# Mutations in a minibinder against a Planctomycetia protein

The target was a carboxypeptidase regulatory-like domain-containing protein from Planctomycetia.

Target sequence: MSRMFAWSAAASVLFAAGCGDGSSDGLDRKTVYGKVTLDGVPLTKGVITLDPAEGQAGAVGSGGTIIDGAYSIDRAQGPTPGKYKVSIRSAGGDAPQEKAAPGMPPRKPAPDPIPKQYNAESTLTADVGSGGSTEANFALTTK

Starting binder sequence: SEEELIRYYPREFRRVARKMRREARKKKGMSLRVEIDPEKGRVTIELVHKGKKREVVFPFAPGIMYAHFETFKDILRRFIKRD

All structures and outcomes described here were predicted computationally, not measured experimentally.

## Trial 1: Val57 to Ser

Mutating binder Val57 to Ser gave a predicted gain in affinity over the starting design. Both residues, in strand 3, formed backbone hydrogen bonds with target Gly61 and Gly63, so that pairing did not explain the gain. New packing of binder Phe79 against target Asp51 and Pro52 may have contributed. This variant became the baseline, the best design so far.

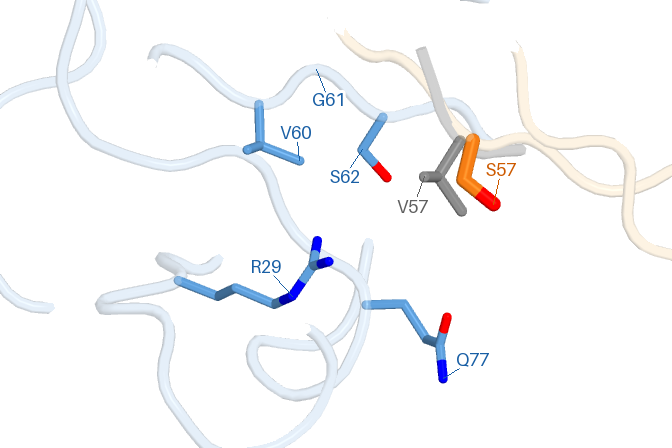
Binder Val57 (gray) to Ser (orange) is shown with target Val60, Gly61 and Ser62 (blue). The close-ups each come from a single predicted structure, whose polar contacts are dashed; the text counts only contacts that most of the models share.

## Trial 2: Pro59 to Val, Asp74 to Glu, Arg78 to Lys

These mutations were expected to reduce affinity and were discarded. In binder helix 2, Glu74 preserved the salt bridge to target Arg89, but Lys78 lacked arginine's bridge to target Asp51. In strand 3, Val59 touched target Gln77 instead of Gly63 and Gly64. Either loss could have mattered.

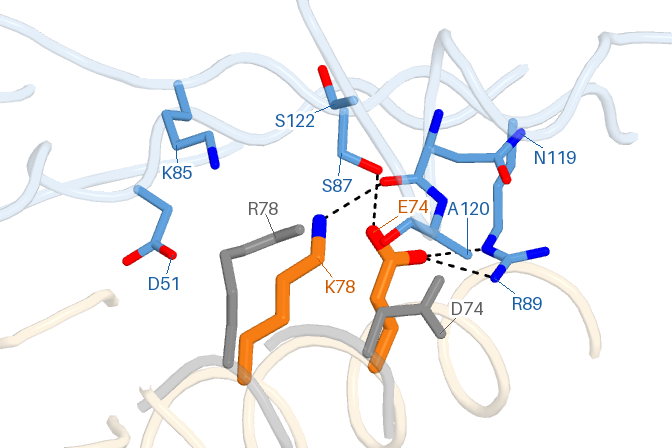
Arg78 to Lys and Asp74 to Glu appear with target Asp51, Arg89 and Asn119.

## Trial 3: Arg42 to Ile, Gly63 to Glu, Thr71 to Ser

Predicted affinity was essentially unchanged, and the baseline stood. The binder's Ile42 lost contact with target Gln77, its smaller Ser71 only grazed target Thr49, and its loop position 63 remained peripheral.

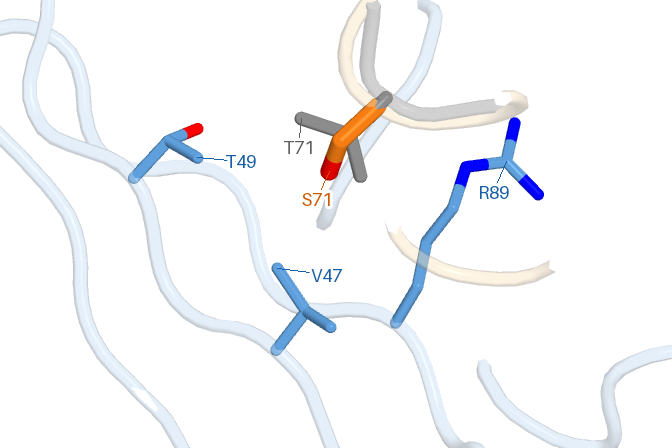
Thr71 to Ser is shown with target Val47, Thr49 and Arg89.

## Trial 4: Glu4 to Gly, Tyr8 to Leu, Asp74 to Glu

A large predicted loss ruled out this combination. The binder could not be placed reliably, leaving its new contacts unknown. Glycine may have destabilized helix 1, or leucine may have poorly replaced the aromatic ring against target Pro105 and Pro106, but no mutation was isolated.

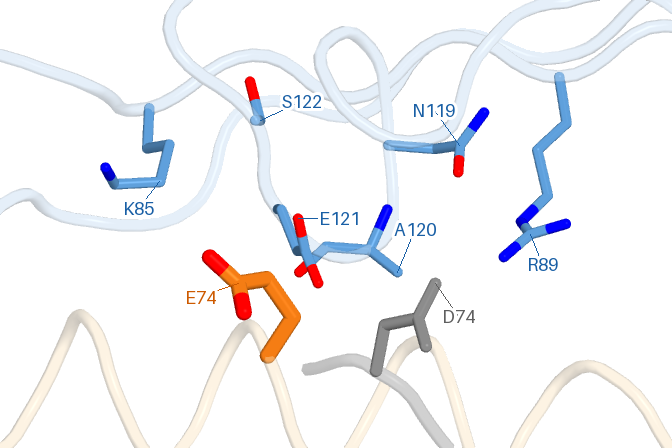
Asp74 to Glu, overlaid on the baseline pose, appears near target Arg89 and Ala120.

## Trial 5: Val56 to Ile, Ser57 to Val, Arg77 to Glu

The result was a predicted loss, so the baseline remained. Strand pairing survived, but binder Ile56 lost contact with target Ser62, while binder position 77 stayed off the interface. Binder Phe79 left target Asp51 and Pro52, consistent with undoing the first trial.

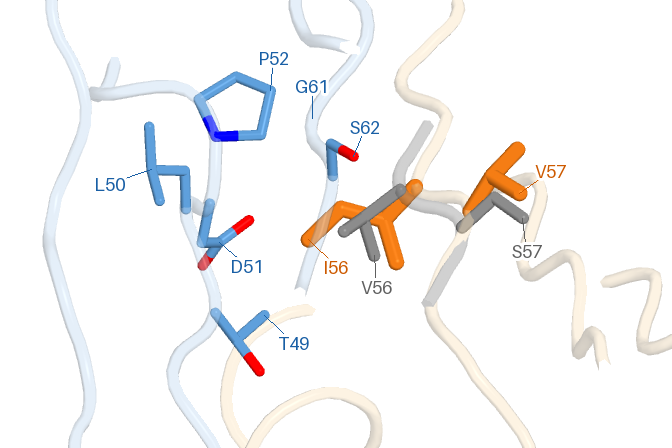
Val56 to Ile and Ser57 to Val appear with target Asp51, Gly61 and Ser62.

## Trial 6: Tyr8 to Phe

Tyr8 to Phe made no appreciable predicted difference and was not retained. The helix 1 ring still lay against target Pro105 and Pro106, suggesting that its hydroxyl was dispensable.

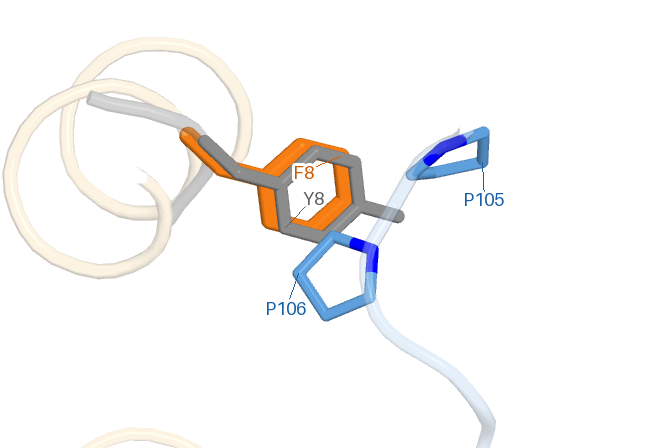
Tyr8 to Phe is shown beside target Pro105 and Pro106.

## Trial 7: Ser57 to Arg, Met65 to Gln, His68 to Asp

This set brought a predicted loss and was dropped. Binder Arg57 gained a salt bridge to target Asp25 but approached the positive target Arg29. In binder helix 2, Asp68 largely lost histidine's packing against target Val47, and position 65 still made no stable contact. Charge repulsion or a carboxylate beside valine may have outweighed the new bridge.

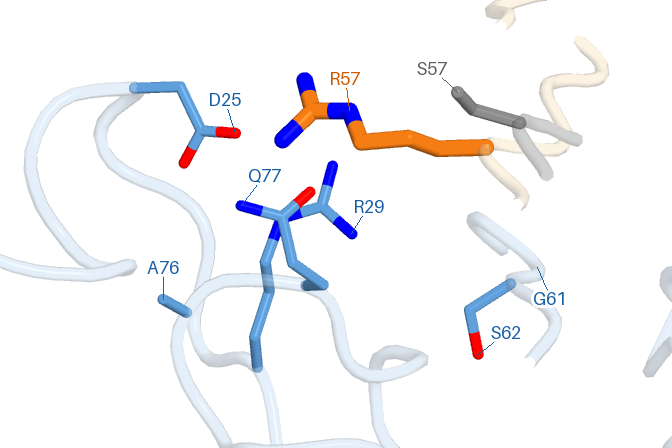
Ser57 to Arg is shown with target Asp25 and Arg29.

## Trial 8: Arg42 to Asn

With Arg42 to Asn, predicted affinity held level and the baseline was kept. This strand 2 position lost its packing against target Gln77, which, as in trial 3, appeared to contribute little.

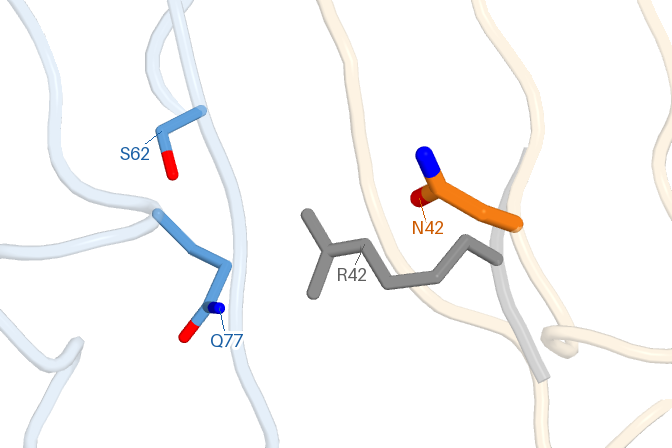
Arg42 to Asn appears near target Ser62 and Gln77.

## Trial 9: Val56 to Phe, Ser57 to Val, Gly63 to Glu

Together these were expected to reduce affinity, and none was kept. The larger binder Phe56 reached target Pro52 but left Ser62, while binder Glu63 only brushed target Lys45. As in trial 5, restoring valine at binder position 57 coincided with losing the Phe79 contacts, although position 56 changed both times.

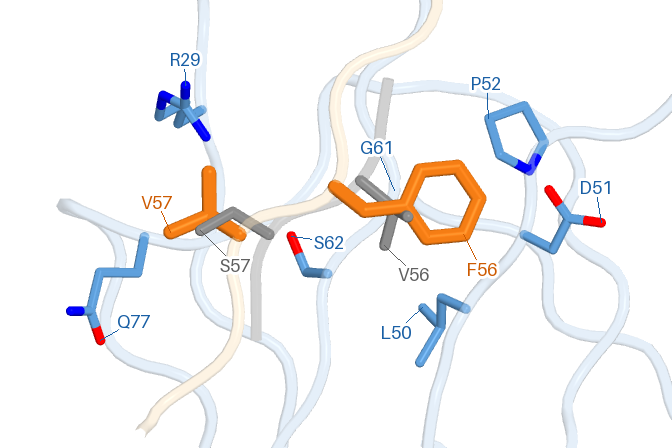
Val56 to Phe and Ser57 to Val appear with target Pro52, Gly61 and Gln77.

## Trial 10: Ser1 to Met, Phe58 to Tyr, Ala67 to Ile

A predicted loss left the baseline in place. Binder Ile67 reached beyond target Val47 to Arg89, Ser90 and Ala91. The binder's Tyr58 kept phenylalanine's contacts, and its Met1 made no lasting ones. Added bulk may have disturbed the fit, since binder Lys53 lost its backbone bond to target Gly58.

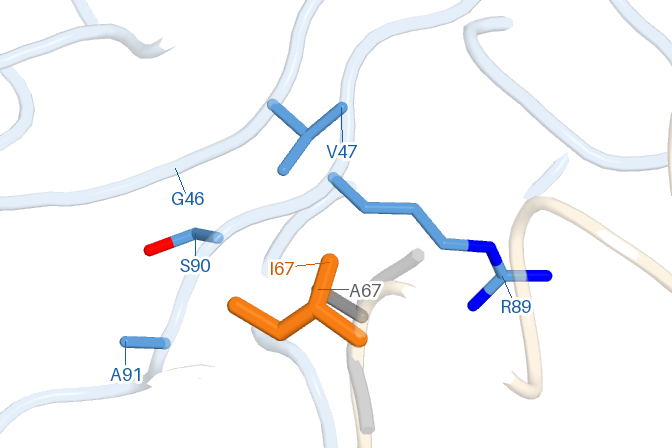
Ala67 to Ile is shown with target Val47, Arg89, Ser90 and Ala91.

## Trial 11: His68 to Phe

His68 to Phe was predicted to be neutral and was not adopted. The residue left target Val47 and the binder shifted, pulling its Tyr8 off target Pro105 and Pro106. New hydrogen bonds from binder Arg42 to target Ser62 and Gly63 may have compensated.

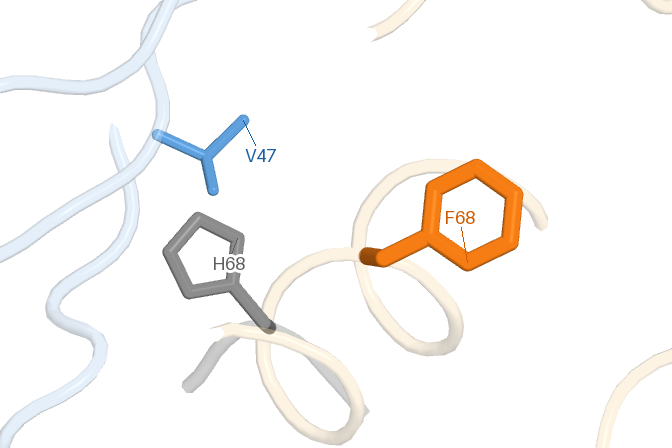
His68 to Phe appears with target Val47.

## Trial 12: Ile64 to Thr

Ile64 to Thr was expected to enhance affinity and entered the baseline. This loop residue exchanged packing against target Lys45 and Ala91 for Val47, while binder Ala67 regained contact with target Ala91. The smaller side chain may have let the loop and the adjoining helix settle more closely.

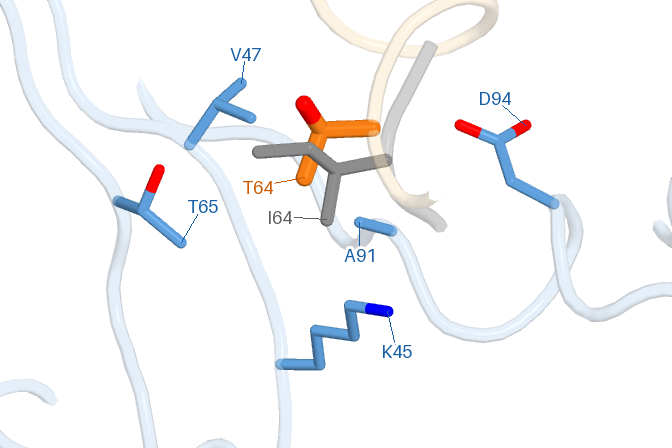
Ile64 to Thr is shown with target Lys45, Val47 and Ala91.

## Trial 13: Arg82 to Glu

Predicted affinity scarcely moved with Arg82 to Glu, which was set aside. Near the binder's C-terminus, arginine had neighbored the positive target Lys85, whereas glutamate neighbored the negative target Glu54, perhaps trading one repulsion for another.

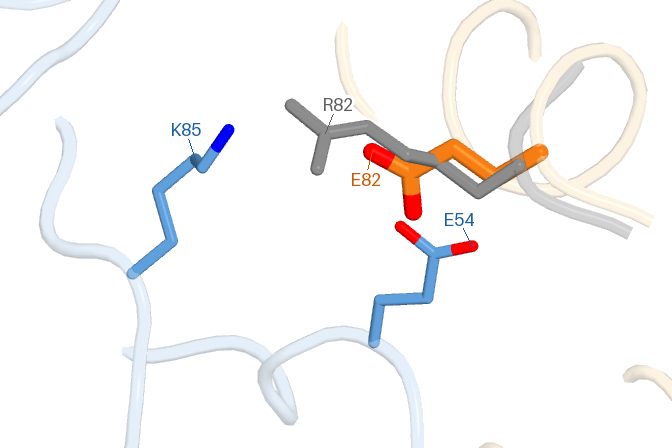
Arg82 to Glu appears with target Glu54 and Lys85.

## Trial 14: Lys53 to Val

Lys53 to Val produced no clear predicted change, and the baseline stood. This strand 3 position bonded to target Gly58 through its backbone, which valine could also do.

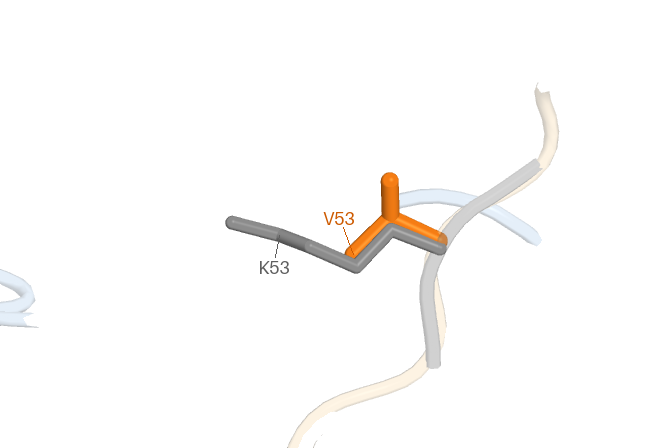
Lys53 to Val is shown with no target residue near enough to draw.

## Trial 15: Glu70 to Gln, Asp74 to Tyr, Ile75 to Arg

These helix 2 mutations caused a large predicted loss and were rejected. Target Arg89 lost both its packing with binder Glu70 and its salt bridge with binder Asp74. Binder Arg75 bridged to target Asp51, but binder Arg78 ceased to. Disruption of the existing charge pairs was a plausible cause.

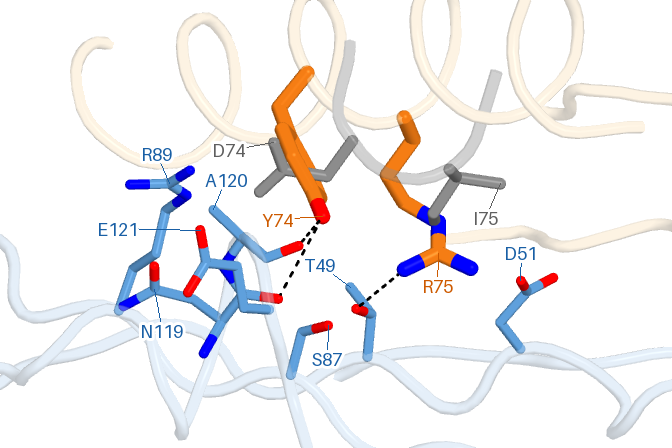
Ile75 to Arg and Asp74 to Tyr appear with target Thr49, Asp51 and Arg89.

## Trial 16: Leu47 to Met, Lys52 to Glu, Met65 to Leu

A predicted gain made this combination the baseline. Unlike lysine, binder Glu52 hydrogen-bonded to the backbone of target Gly55 and Gln56 and packed against Gly55 and Ala57. Binder Glu55 added a backbone bond to target Ala59, and binder Arg54 bridged to target Asp51. The binder's Met47 only grazed the target, and its Leu65 made no stable contact. The extended strand 3 interface may explain the gain, though no mutation was tested alone.

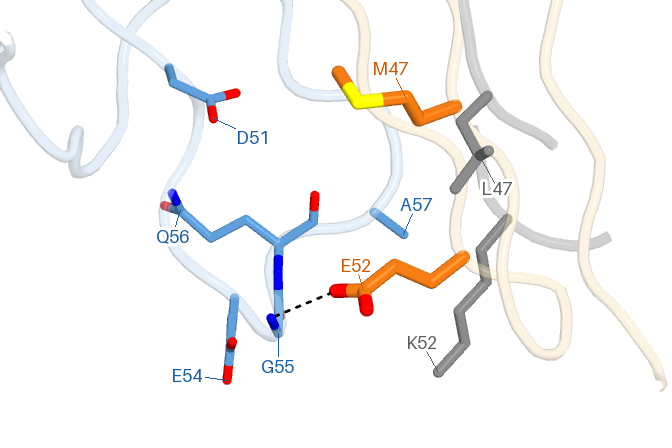
Lys52 to Glu and Leu47 to Met appear with target Asp51, Gly55, Gln56 and Ala57.

## Trial 17: Thr64 to Asn

Thr64 to Asn was expected to reduce affinity, so threonine stayed. Both residues packed against target Val47 and Ala91, leaving the loss unexplained locally. Farther away, binder Arg54 lost its salt bridge to target Asp51.

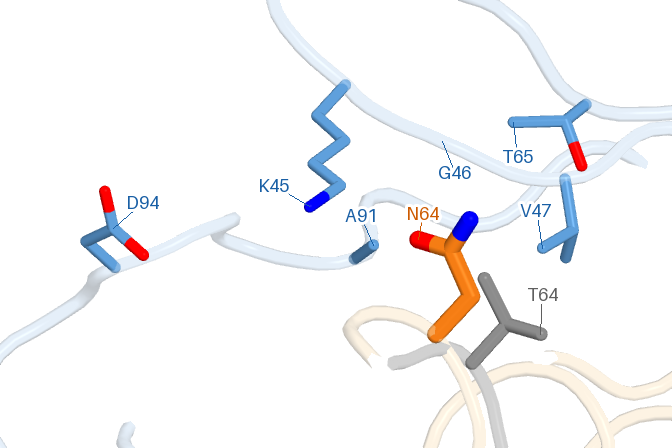
Thr64 to Asn is shown with target Val47 and Ala91.

## The final design and what the predictions favored

The best design came from trial 16, with a large predicted gain over the start. It carried Leu47 to Met, Lys52 to Glu, Val57 to Ser, Ile64 to Thr and Met65 to Leu.

Final binder sequence: SEEELIRYYPREFRRVARKMRREARKKKGMSLRVEIDPEKGRVTIEMVHKGEKREVSFPFAPGTLYAHFETFKDILRRFIKRD

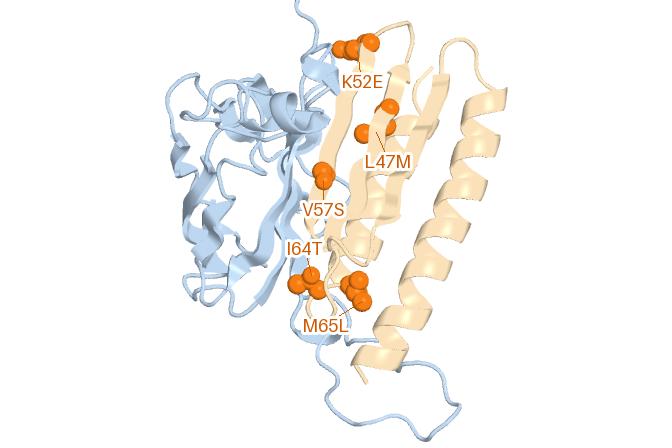
The final complex shows the target in pale blue and the binder in pale orange, with mutated side chains as orange spheres.

The predictions favored a binder whose strand 3 paired, through the backbone of positions 53, 55 and 57, with the target's glycine-rich stretch from Gly58 to Gly63. Serine was preferred to valine at binder position 57, and Glu52, as part of a combination, extended the interface onto a target loop. Binder position 64 did best with threonine, possibly because it is both compact and branched.

On binder helix 2, the favored arrangement set Asp74 against target Arg89, Arg78 against target Asp51, and a small Ala67 against target Val47. Either tyrosine or phenylalanine served at binder position 8 beside target Pro106, while binder positions 42, 53 and 82 tolerated the substitutions tried. On the evidence of combined mutations only, the predictions disfavored disturbing the helix 2 salt bridges, adding bulk at binder positions 56, 57 or 67, and placing glycine in helix 1.